# A nanobody against a strand and loop of canopy homolog 2-like

A short strand beside a long loop poses an awkward chemical problem. Exposed backbone groups need new hydrogen-bond partners when they give up water, and hydrophobic side chains must be covered without burying their charged neighbors unpaired. The target here, protein canopy homolog 2-like from Comatulida, presented such a site to a nanobody. All structures and binding outcomes described were computed, and none came from an assay.

Target sequence: MANDWLRVCWLVLLPLLQAAAKRDQALYCGACKALIDELEYAITEVESHKMIDVGSFRINPDGTQTQEKVPYAGSEVHLIELFEEICEKMKDYALSTDPVTQKRTYVRFNQRKGEDGLELKNISIDGETSKQLKYACQNVIEDHEEEILEVFRDKKPNKSHHVCSVMSELCSDNGEHDEL

Starting nanobody: QVQLVESGGGLVQTGGSLRLSCAASGRTSEIKLVGWFRQAPGKEREFVSSIRLKTGSTFYANSVKGRFTISRDNAKNTVYLQMNSLKAEDTAVYYCAARLPPEGSIVEPEEYDYWGQGTQVTVSS

Co-folded model of the target and the binder:
């Protein structure tokens, strides 16, 4: 009897500890920043006039429920739909290592509409990097969906900083956000 | 209309070097990206390297980075692929490809608008 309860507690505790111990900070910070950037870009590609109906929790005295119309672009519905596919965009990212500091960053190598990219020298495109970023991206969504939805709903400026540095602490670079 | 002509292929022993050239003619002013792809018998065409002409940005498949160098000579409308430390697995037909606006994936062959005829590279032991 007592041994069964100890075994159950041990089986639950061990997976939680393993999940907490295994994160590559540069990878997860990079995945988080890329995720937010891709979400912001995807929102800009949707028709600005598209509207959707959302249900109200309030029931009118006559038993009917009032429908509200909100913009689709950047809505919770839109974001949840994006979460299903957005991590596939990690195929467009490569690892960039600063030759002096050895700092690892992840950069988009495929240009999107309206972007003139920076000069990128000697970028190695590696399918393993893309797979690692995709996996990290999926975990960031799984762990921080509510924070991401809140930041987009509240239309906060500098969403990447809020999600990736402040709320999740996946990026530990508060001193590096300043522009000089 | 853009025309691309590859040259510089041939037979070489492992550890050797070759330099491929891709000469562009026609309406070349709109070309944004020039890439090299290769296709071994029975395999799909795969990305090797590319150069973005506006910025000079260079990109390499991981399998060739450190051994291959892409460069350009704008005066000759020519892009080069210097291939050093060649291995048997580099044996393939090498194709030059050009991309016009709009931008898309630099690694997907179907995203390129114009193709050369190909040049054979054979690396023997």
């Amino acid at each position: 009897m007592a041994n069964d309860w100890l075994r159950v507690c041990w089986l639950v505790l061990l997976p939680l500890l393993q999940a907490a111990a295994k994160r590559d900070q540069a990878l997860y910070c990079g995945a988080c920043k890329a995720l937010i950037d891709e979400l912001e870009y995807a929102i800009t590609e949707v028709e600005s006039h598209k509207m959707i109906d959302v249900g109200s929790f309030r029931i009118n005295p006559d038993g009917t429920q009032t429908q509200e119309k909100v913009p689709y672009a950047g809505s919770e519905v839109h974001l949840i739909e994006l979460f299903e596919e957005i991590c596939e965009k990690m195929k467009d990212y490569a690892l960039s290592t600063d030759p002096v500091t050895q700092k690892r960053t992840y950069v988009r190598f495929n240009q999107r509409k309206g972007e003139d990219g920076l000069e990128l020298k000697n970028i190695s495109i590696d399918g393993e990097t893309s797979k690692q970023l995709k996996y990290a991206c999926q975990n960031v969504i799984e762990d921080h969906e509510e924070e991401i939805l809140e930041v987009f709903r509240d239309k906060k400026p500098n969403k990447s900083h809020h999600v990736c540095s402040v709320m999740s602490e996946l990026c530990s670079d508060n001193g590096e956000h300043d522009e000089l | 209309q853009v025309q691309l002509v590859e040259s510089g292929g041939g037979l070489v022993q492992t550890g050797g070097s070759l330099r491929l050239s891709c000469a562009a003619s026609g309406r070349t002013s709109e070309i944004k990206l020039v890439g090299w792809f290769r296709q071994a018998p029975g395999k799909e065409r795969e990305f090797v390297s590319s150069i973005r002409l506006k910025t000079g940005s260079t990109f390499y498949a991981n399998s060739v980075k450190g051994r291959f160098t892409i460069s350009r000579d704008n005066a000759k409308n020519t892009v080069y692929l210097q291939m050093n430390s060649l291995k048997a697995e580099d044996t393939a037909v090498y194709y030059c490809a050009a991309r016009l606006p709009p931008e898309g994936s630099i690694v997907e062959p179907e995203e390129y608008d114009y193709w050369g005829q190909g040049t054979q590279v054979t690396v023997s032991s």

Residues were numbered sequentially along each chain, without an antibody scheme. In the starting model, binder Thr58, Tyr60 and Asn62, running from the CDR2 loop into the framework, paired their backbone with the target's between Leu120 and Ile125. The binder's CDR3 loop met target Phe109, Asn110, Gln111 and Ile125. Each mutant was made from the working design, the best so far, and compared with it.

## CDR2 beside target Glu119 and Leu120

The first mutation changed binder glycine 56 to aspartate. The glycine had only grazed target Glu119. The change was computed to be favorable, and Asp56 entered the working design. It made no lasting contact with the target, so contacts did not explain the gain. Replacing a flexible glycine may have steadied CDR2.

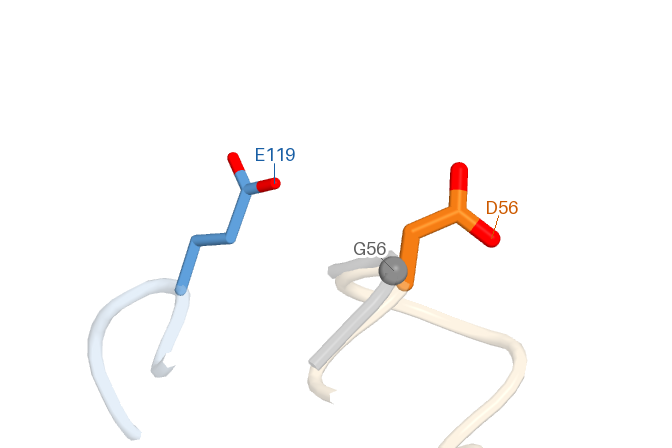
Binder glycine 56 to aspartate, with the old residue in gray, the new side chain in orange and target Glu119 in blue. The close-ups each come from a single predicted structure, whose polar contacts are dashed; a bond that most other predictions lack is treated as absent in the text.

Next came binder serine 57 to tyrosine. The serine had rested against target Leu120 and hydrogen-bonded to its backbone. This mutant was predicted to bind far worse, and serine stayed. The nanobody could no longer be placed reliably on the target. Tyrosine carries its hydroxyl at the far end of a ring, probably too far out to replace the serine's bond.

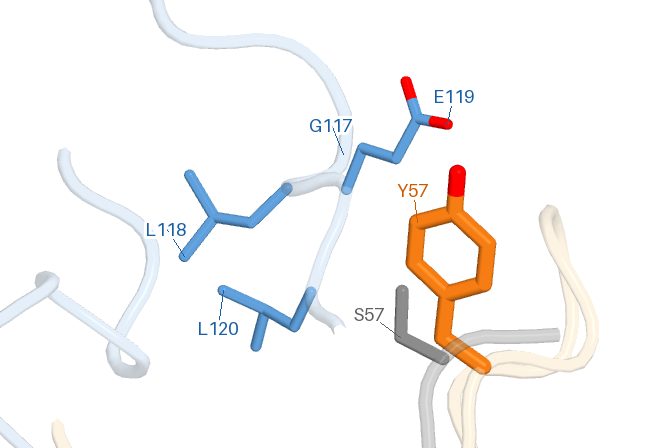
Binder serine 57 to tyrosine, with target Gly117, Leu118, Glu119 and Leu120.

## Around target Phe109 and Asn110

In CDR3, binder serine 105 to tyrosine enlarged a residue that had scarcely reached target Asn110. The modelled interface deteriorated sharply, and the mutation was dropped. The tyrosine did lie against Asn110, so added contact was no guide to the outcome. Its bulk may have disturbed the shape of the binder's loop.

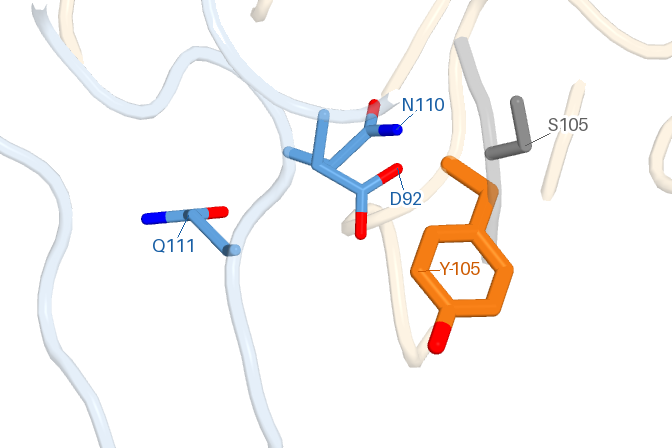
Binder serine 105 to tyrosine, with target Asp92, Asn110 and Gln111.

Binder phenylalanine 59 to glutamine replaced a CDR2 ring nestled among target Phe109, Leu120, Ile123 and Ile125. The mutation was predicted to destabilize the complex severely, and Phe59 was kept. No dependable binding arrangement emerged. The ring had bridged hydrophobic residues from both loop and strand, and a polar amide was probably a poor substitute in such oily surroundings.

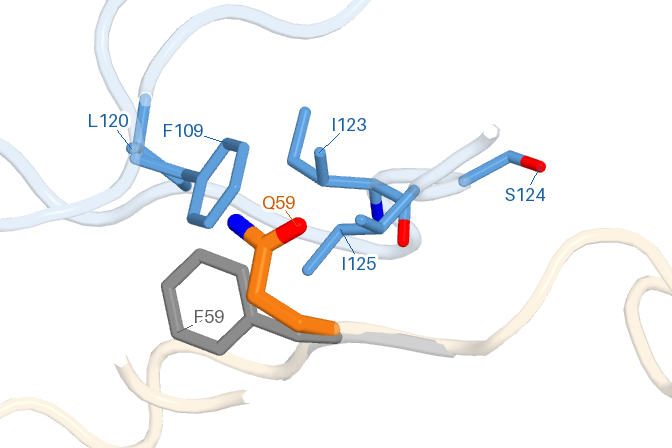
Binder phenylalanine 59 to glutamine, overlaid on the earlier design's pose, with target Phe109, Leu120, Ile123, Ser124 and Ile125.

Binder glycine 104 to tyrosine added a ring where CDR3 had only brushed target Asn110. Predicted binding was about the same, so glycine remained. Tyr104 formed a main-chain hydrogen bond with the backbone of target Gln111 and lay along Gln111, Arg112 and Lys113. These contacts may have been offset by the cost of ordering or dehydrating a polar loop.

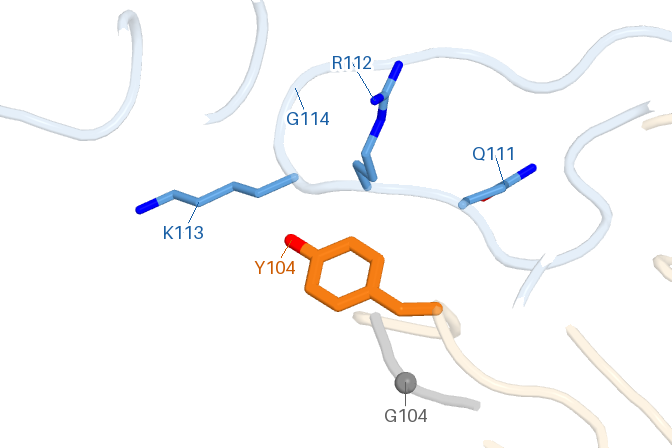
Binder glycine 104 to tyrosine, with target Gln111, Arg112, Lys113 and Gly114.

## The backbone leading into the target strand

Binder serine 57 to leucine put a branched hydrocarbon in place of the side chain bonded to the backbone of target Leu120. It was computed to be highly unfavorable and was discarded. The position of the bound nanobody became uncertain, as it had with tyrosine. Both replacements were larger and lacked a hydroxyl near the main chain, so crowding, a lost bond or both could have been responsible.

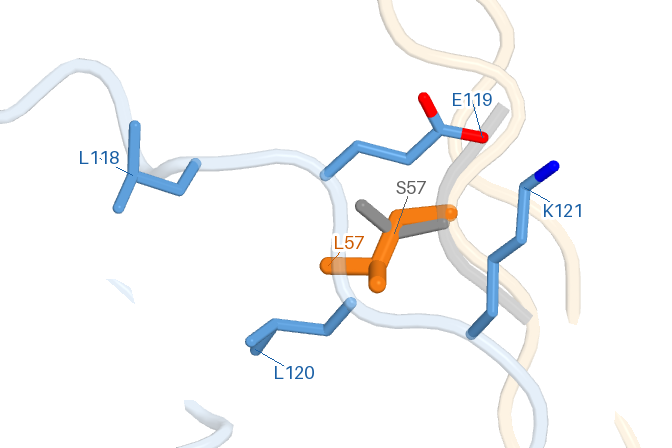
Binder serine 57 to leucine, overlaid on the earlier design's pose, with target Leu118, Glu119, Leu120 and Lys121.

The neighboring mutation was binder threonine 58 to leucine. The threonine had paired its backbone with those of target Leu120, Asn122 and Ile123, while its side chain bonded to the Asn122 backbone. The mutant was predicted to bind worse, and Thr58 stayed. Leucine preserved the backbone pairing but lost the side-chain bond, which suggested that the hydroxyl mattered. Threonine's preference for extended conformations may also have counted.

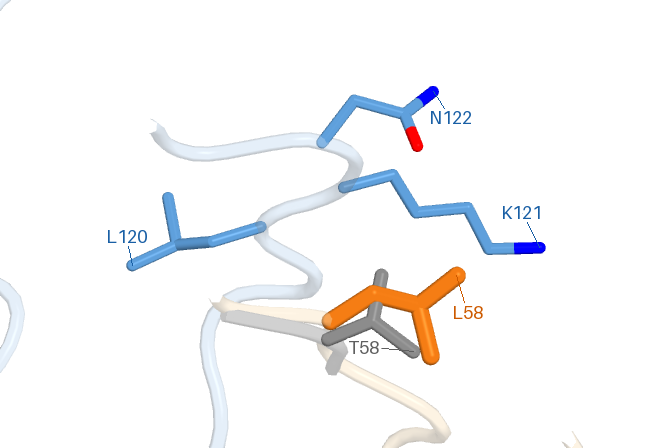
Binder threonine 58 to leucine, with target Leu120, Lys121 and Asn122.

## CDR3 from its base to target Asn110

Binder arginine 99 to lysine kept the positive charge at a position with no persistent target contact. The modelled interface improved, and Lys99 joined Asp56 in the working design. Lysine did not engage the target either, leaving the gain unexplained by contacts. An indirect effect on how CDR3 sat was one possibility.

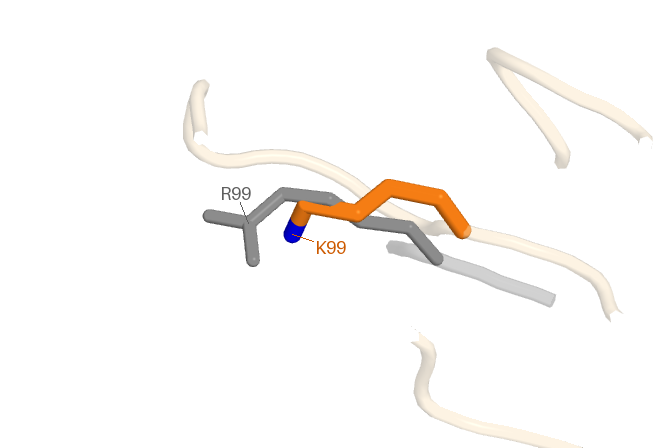
Binder arginine 99 to lysine, with no target residue near enough to be drawn.

Binder isoleucine 106 to methionine altered a residue that leaned on target Phe109 and Ile125 and bonded through its backbone to Asn110. The exchange was computed to be roughly neutral, and isoleucine was retained. Methionine reproduced those contacts, although a hydrogen bond from binder Lys32 to target Gln111 disappeared. A flexible hydrophobic side chain of similar volume apparently served about as well.

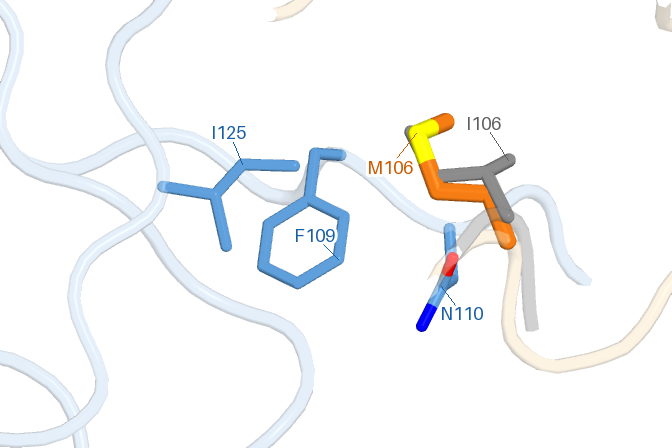
Binder isoleucine 106 to methionine, with target Phe109, Asn110 and Ile125.

Binder glycine 104 to asparagine revisited the residue that had skimmed target Asn110. It was predicted to destabilize the complex greatly and was not kept. Asn104 bonded through its backbone to Asn110, and the link between binder Lys32 and target Gln111 was lost. Neither that loss nor added size was a sufficient explanation, since the Met106 mutant had shed the same link harmlessly and the larger Tyr104 had been tolerated.

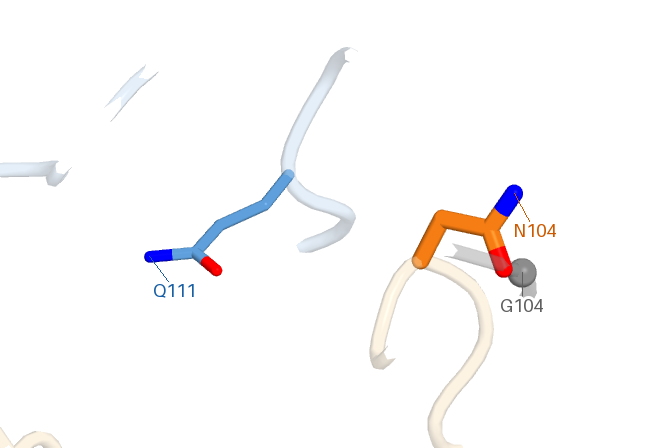
Binder glycine 104 to asparagine, with target Gln111.

## The CDR2 contact with target Leu120

Binder serine 57 to tryptophan introduced the largest side chain where serine had touched target Leu120 and bonded to its backbone. The modelled interface deteriorated badly, and serine again stayed. No well-defined complex was obtained. Together with tyrosine and leucine, this suggested a need for a small hydrogen-bonding residue, though these mutants did not separate size from bonding.

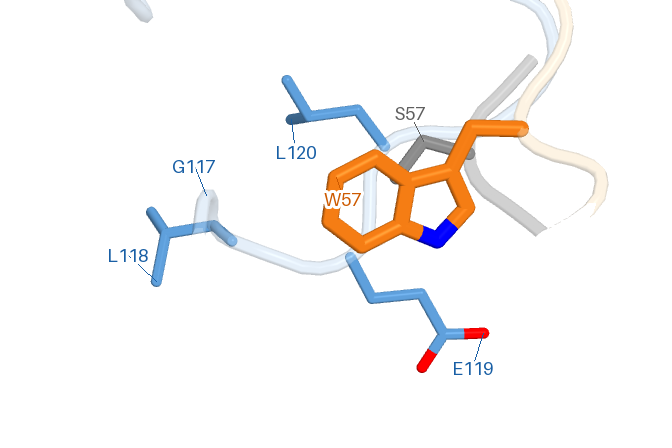
Binder serine 57 to tryptophan, with target Gly117, Leu118, Glu119 and Leu120.

## CDR3 across the target's strand and loop

Binder valine 107 to proline changed a residue in contact with target Ile125. Predicted binding hardly moved, and the working design kept valine. Proline touched both Phe109 and Ile125 of the target, and binder Ser105 gained a hydrogen bond to target Asn110. The compact nonpolar ring seemed to fill valine's role, with no net return from the extra contacts.

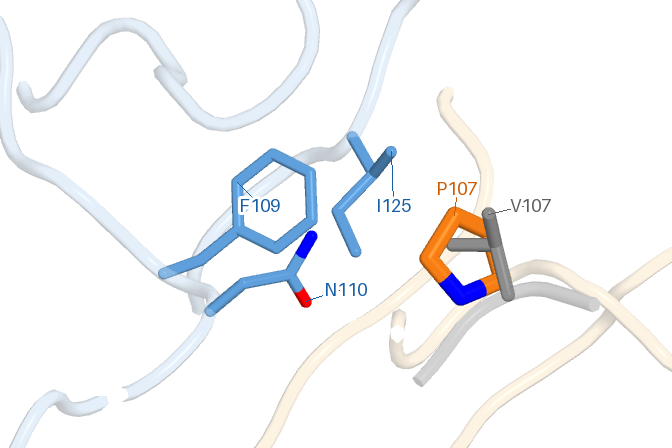
Binder valine 107 to proline, with target Phe109, Asn110 and Ile125.

Binder glutamate 103 to tyrosine exchanged a charge for an aromatic ring. In the working design, the glutamate had lain against target Gln111 and Arg112 and bonded to the backbone of Arg112 and Lys113. The mutation was predicted to stabilize the complex and was carried forward with Asp56 and Lys99.

Tyr103 rested against target Arg112 and Lys113, and binder Gly104 gained backbone pairing with target Gln111. Meanwhile, binder Lys32 and Arg52 lost their contacts with Gln111, and binder Phe59 lost touch with target Ile125. Arginine and lysine offer hydrocarbon stems as well as charges, and the ring may have suited these while letting the backbones align.

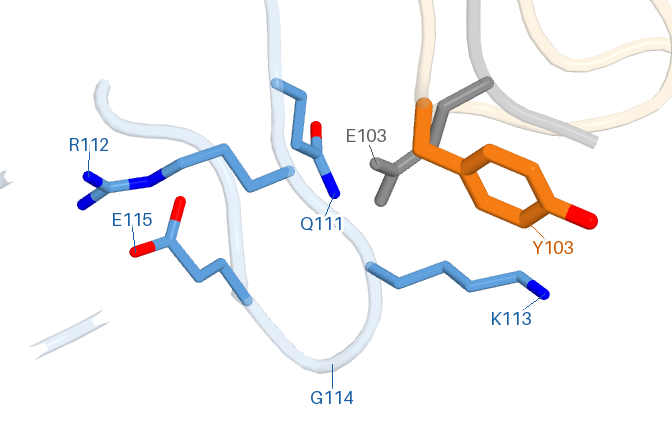
Binder glutamate 103 to tyrosine, with the target stretch from Gln111 to Glu115.

Binder proline 102 to tyrosine replaced a residue in only marginal contact with target Gln111. The modelled interface was about as good as before, so proline remained. Tyr102 met target Gln111 and Lys113 and bonded to the Gly114 backbone, while binder Thr55 lost contact with target Glu119. That loss, or giving up proline's rigidity, may have cancelled the gains.

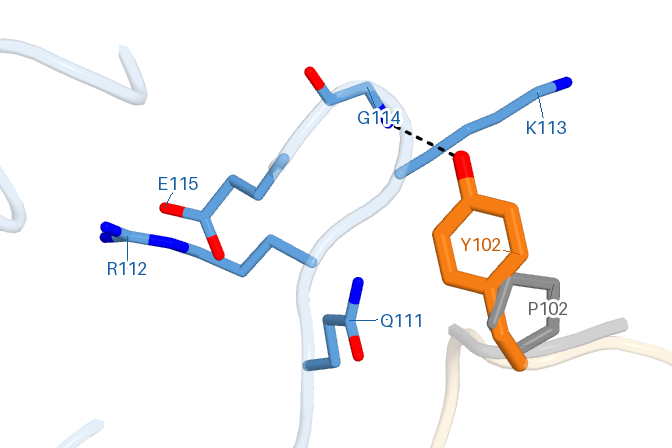
Binder proline 102 to tyrosine, with the target stretch from Gln111 to Glu115.

Binder glutamate 111 to lysine reversed a CDR3 charge that had no sustained contact with the target. The reversal was computed to make little difference and was not adopted. Lysine likewise found no regular partner, probably because the position lay too far from the target.

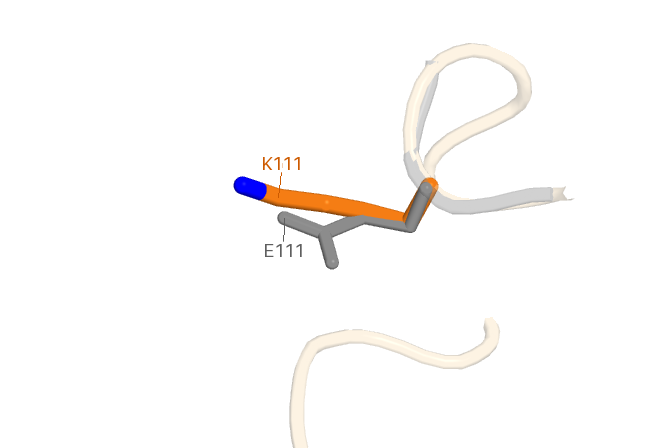
Binder glutamate 111 to lysine, with no target residue close enough to show.

Binder isoleucine 106 to tyrosine changed the residue seated against target Phe109 and Ile125 and linked by its backbone to Asn110. The mutant was predicted to bind much worse, and Ile106 stayed. No trustworthy placement was found. Since methionine had been tolerated, the likely difficulty was tyrosine's rigid bulk or its polar tip.

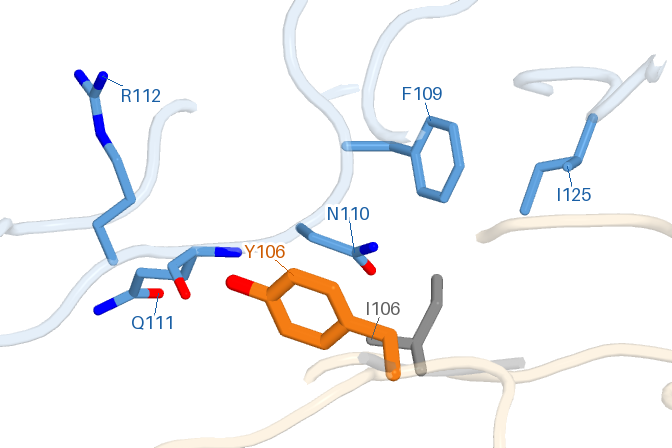
Binder isoleucine 106 to tyrosine, overlaid on the earlier design's pose, with target Phe109 to Arg112 and Ile125.

## The interface as a whole

The best design combined glycine 56 to aspartate, arginine 99 to lysine and glutamate 103 to tyrosine. It was predicted to bind far better than the starting nanobody, and its interface was modelled with confidence.

Final nanobody: QVQLVESGGGLVQTGGSLRLSCAASGRTSEIKLVGWFRQAPGKEREFVSSIRLKTDSTFYANSVKGRFTISRDNAKNTVYLQMNSLKAEDTAVYYCAAKLPPYGSIVEPEEYDYWGQGTQVTVSS

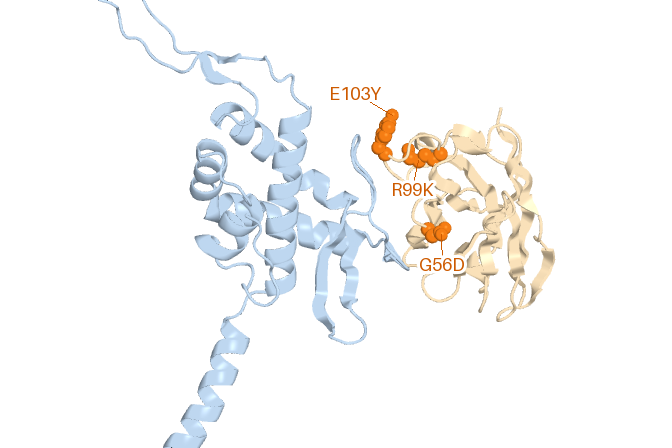
The final complex, with the target in pale blue, the binder in pale orange and side chains that differ from the start as orange spheres.

The predictions favored a binder that paired its backbone with the target's through Thr58, Tyr60 and Asn62, with short hydroxyl side chains at 57 and 58 bonding to the target's main chain. Binder framework residues Phe47 and Lys65 also met the strand, though no framework position was varied. The target's hydrophobic patch was served by phenylalanine at binder position 59, isoleucine or methionine at 106, and valine or proline at 107. Beside target Arg112 and Lys113, tyrosine was preferred to glutamate at binder position 103. Binder Asp56 and Lys99 were favored without lasting target contacts.

The predictions argued against bulk at binder position 57, leucine at 58, glutamine at 59, asparagine at 104, and tyrosine at 105 or 106. They favored preserving the backbone bonds and the hydrophobic fit, and extra contacts alone were no assurance of better modelled binding.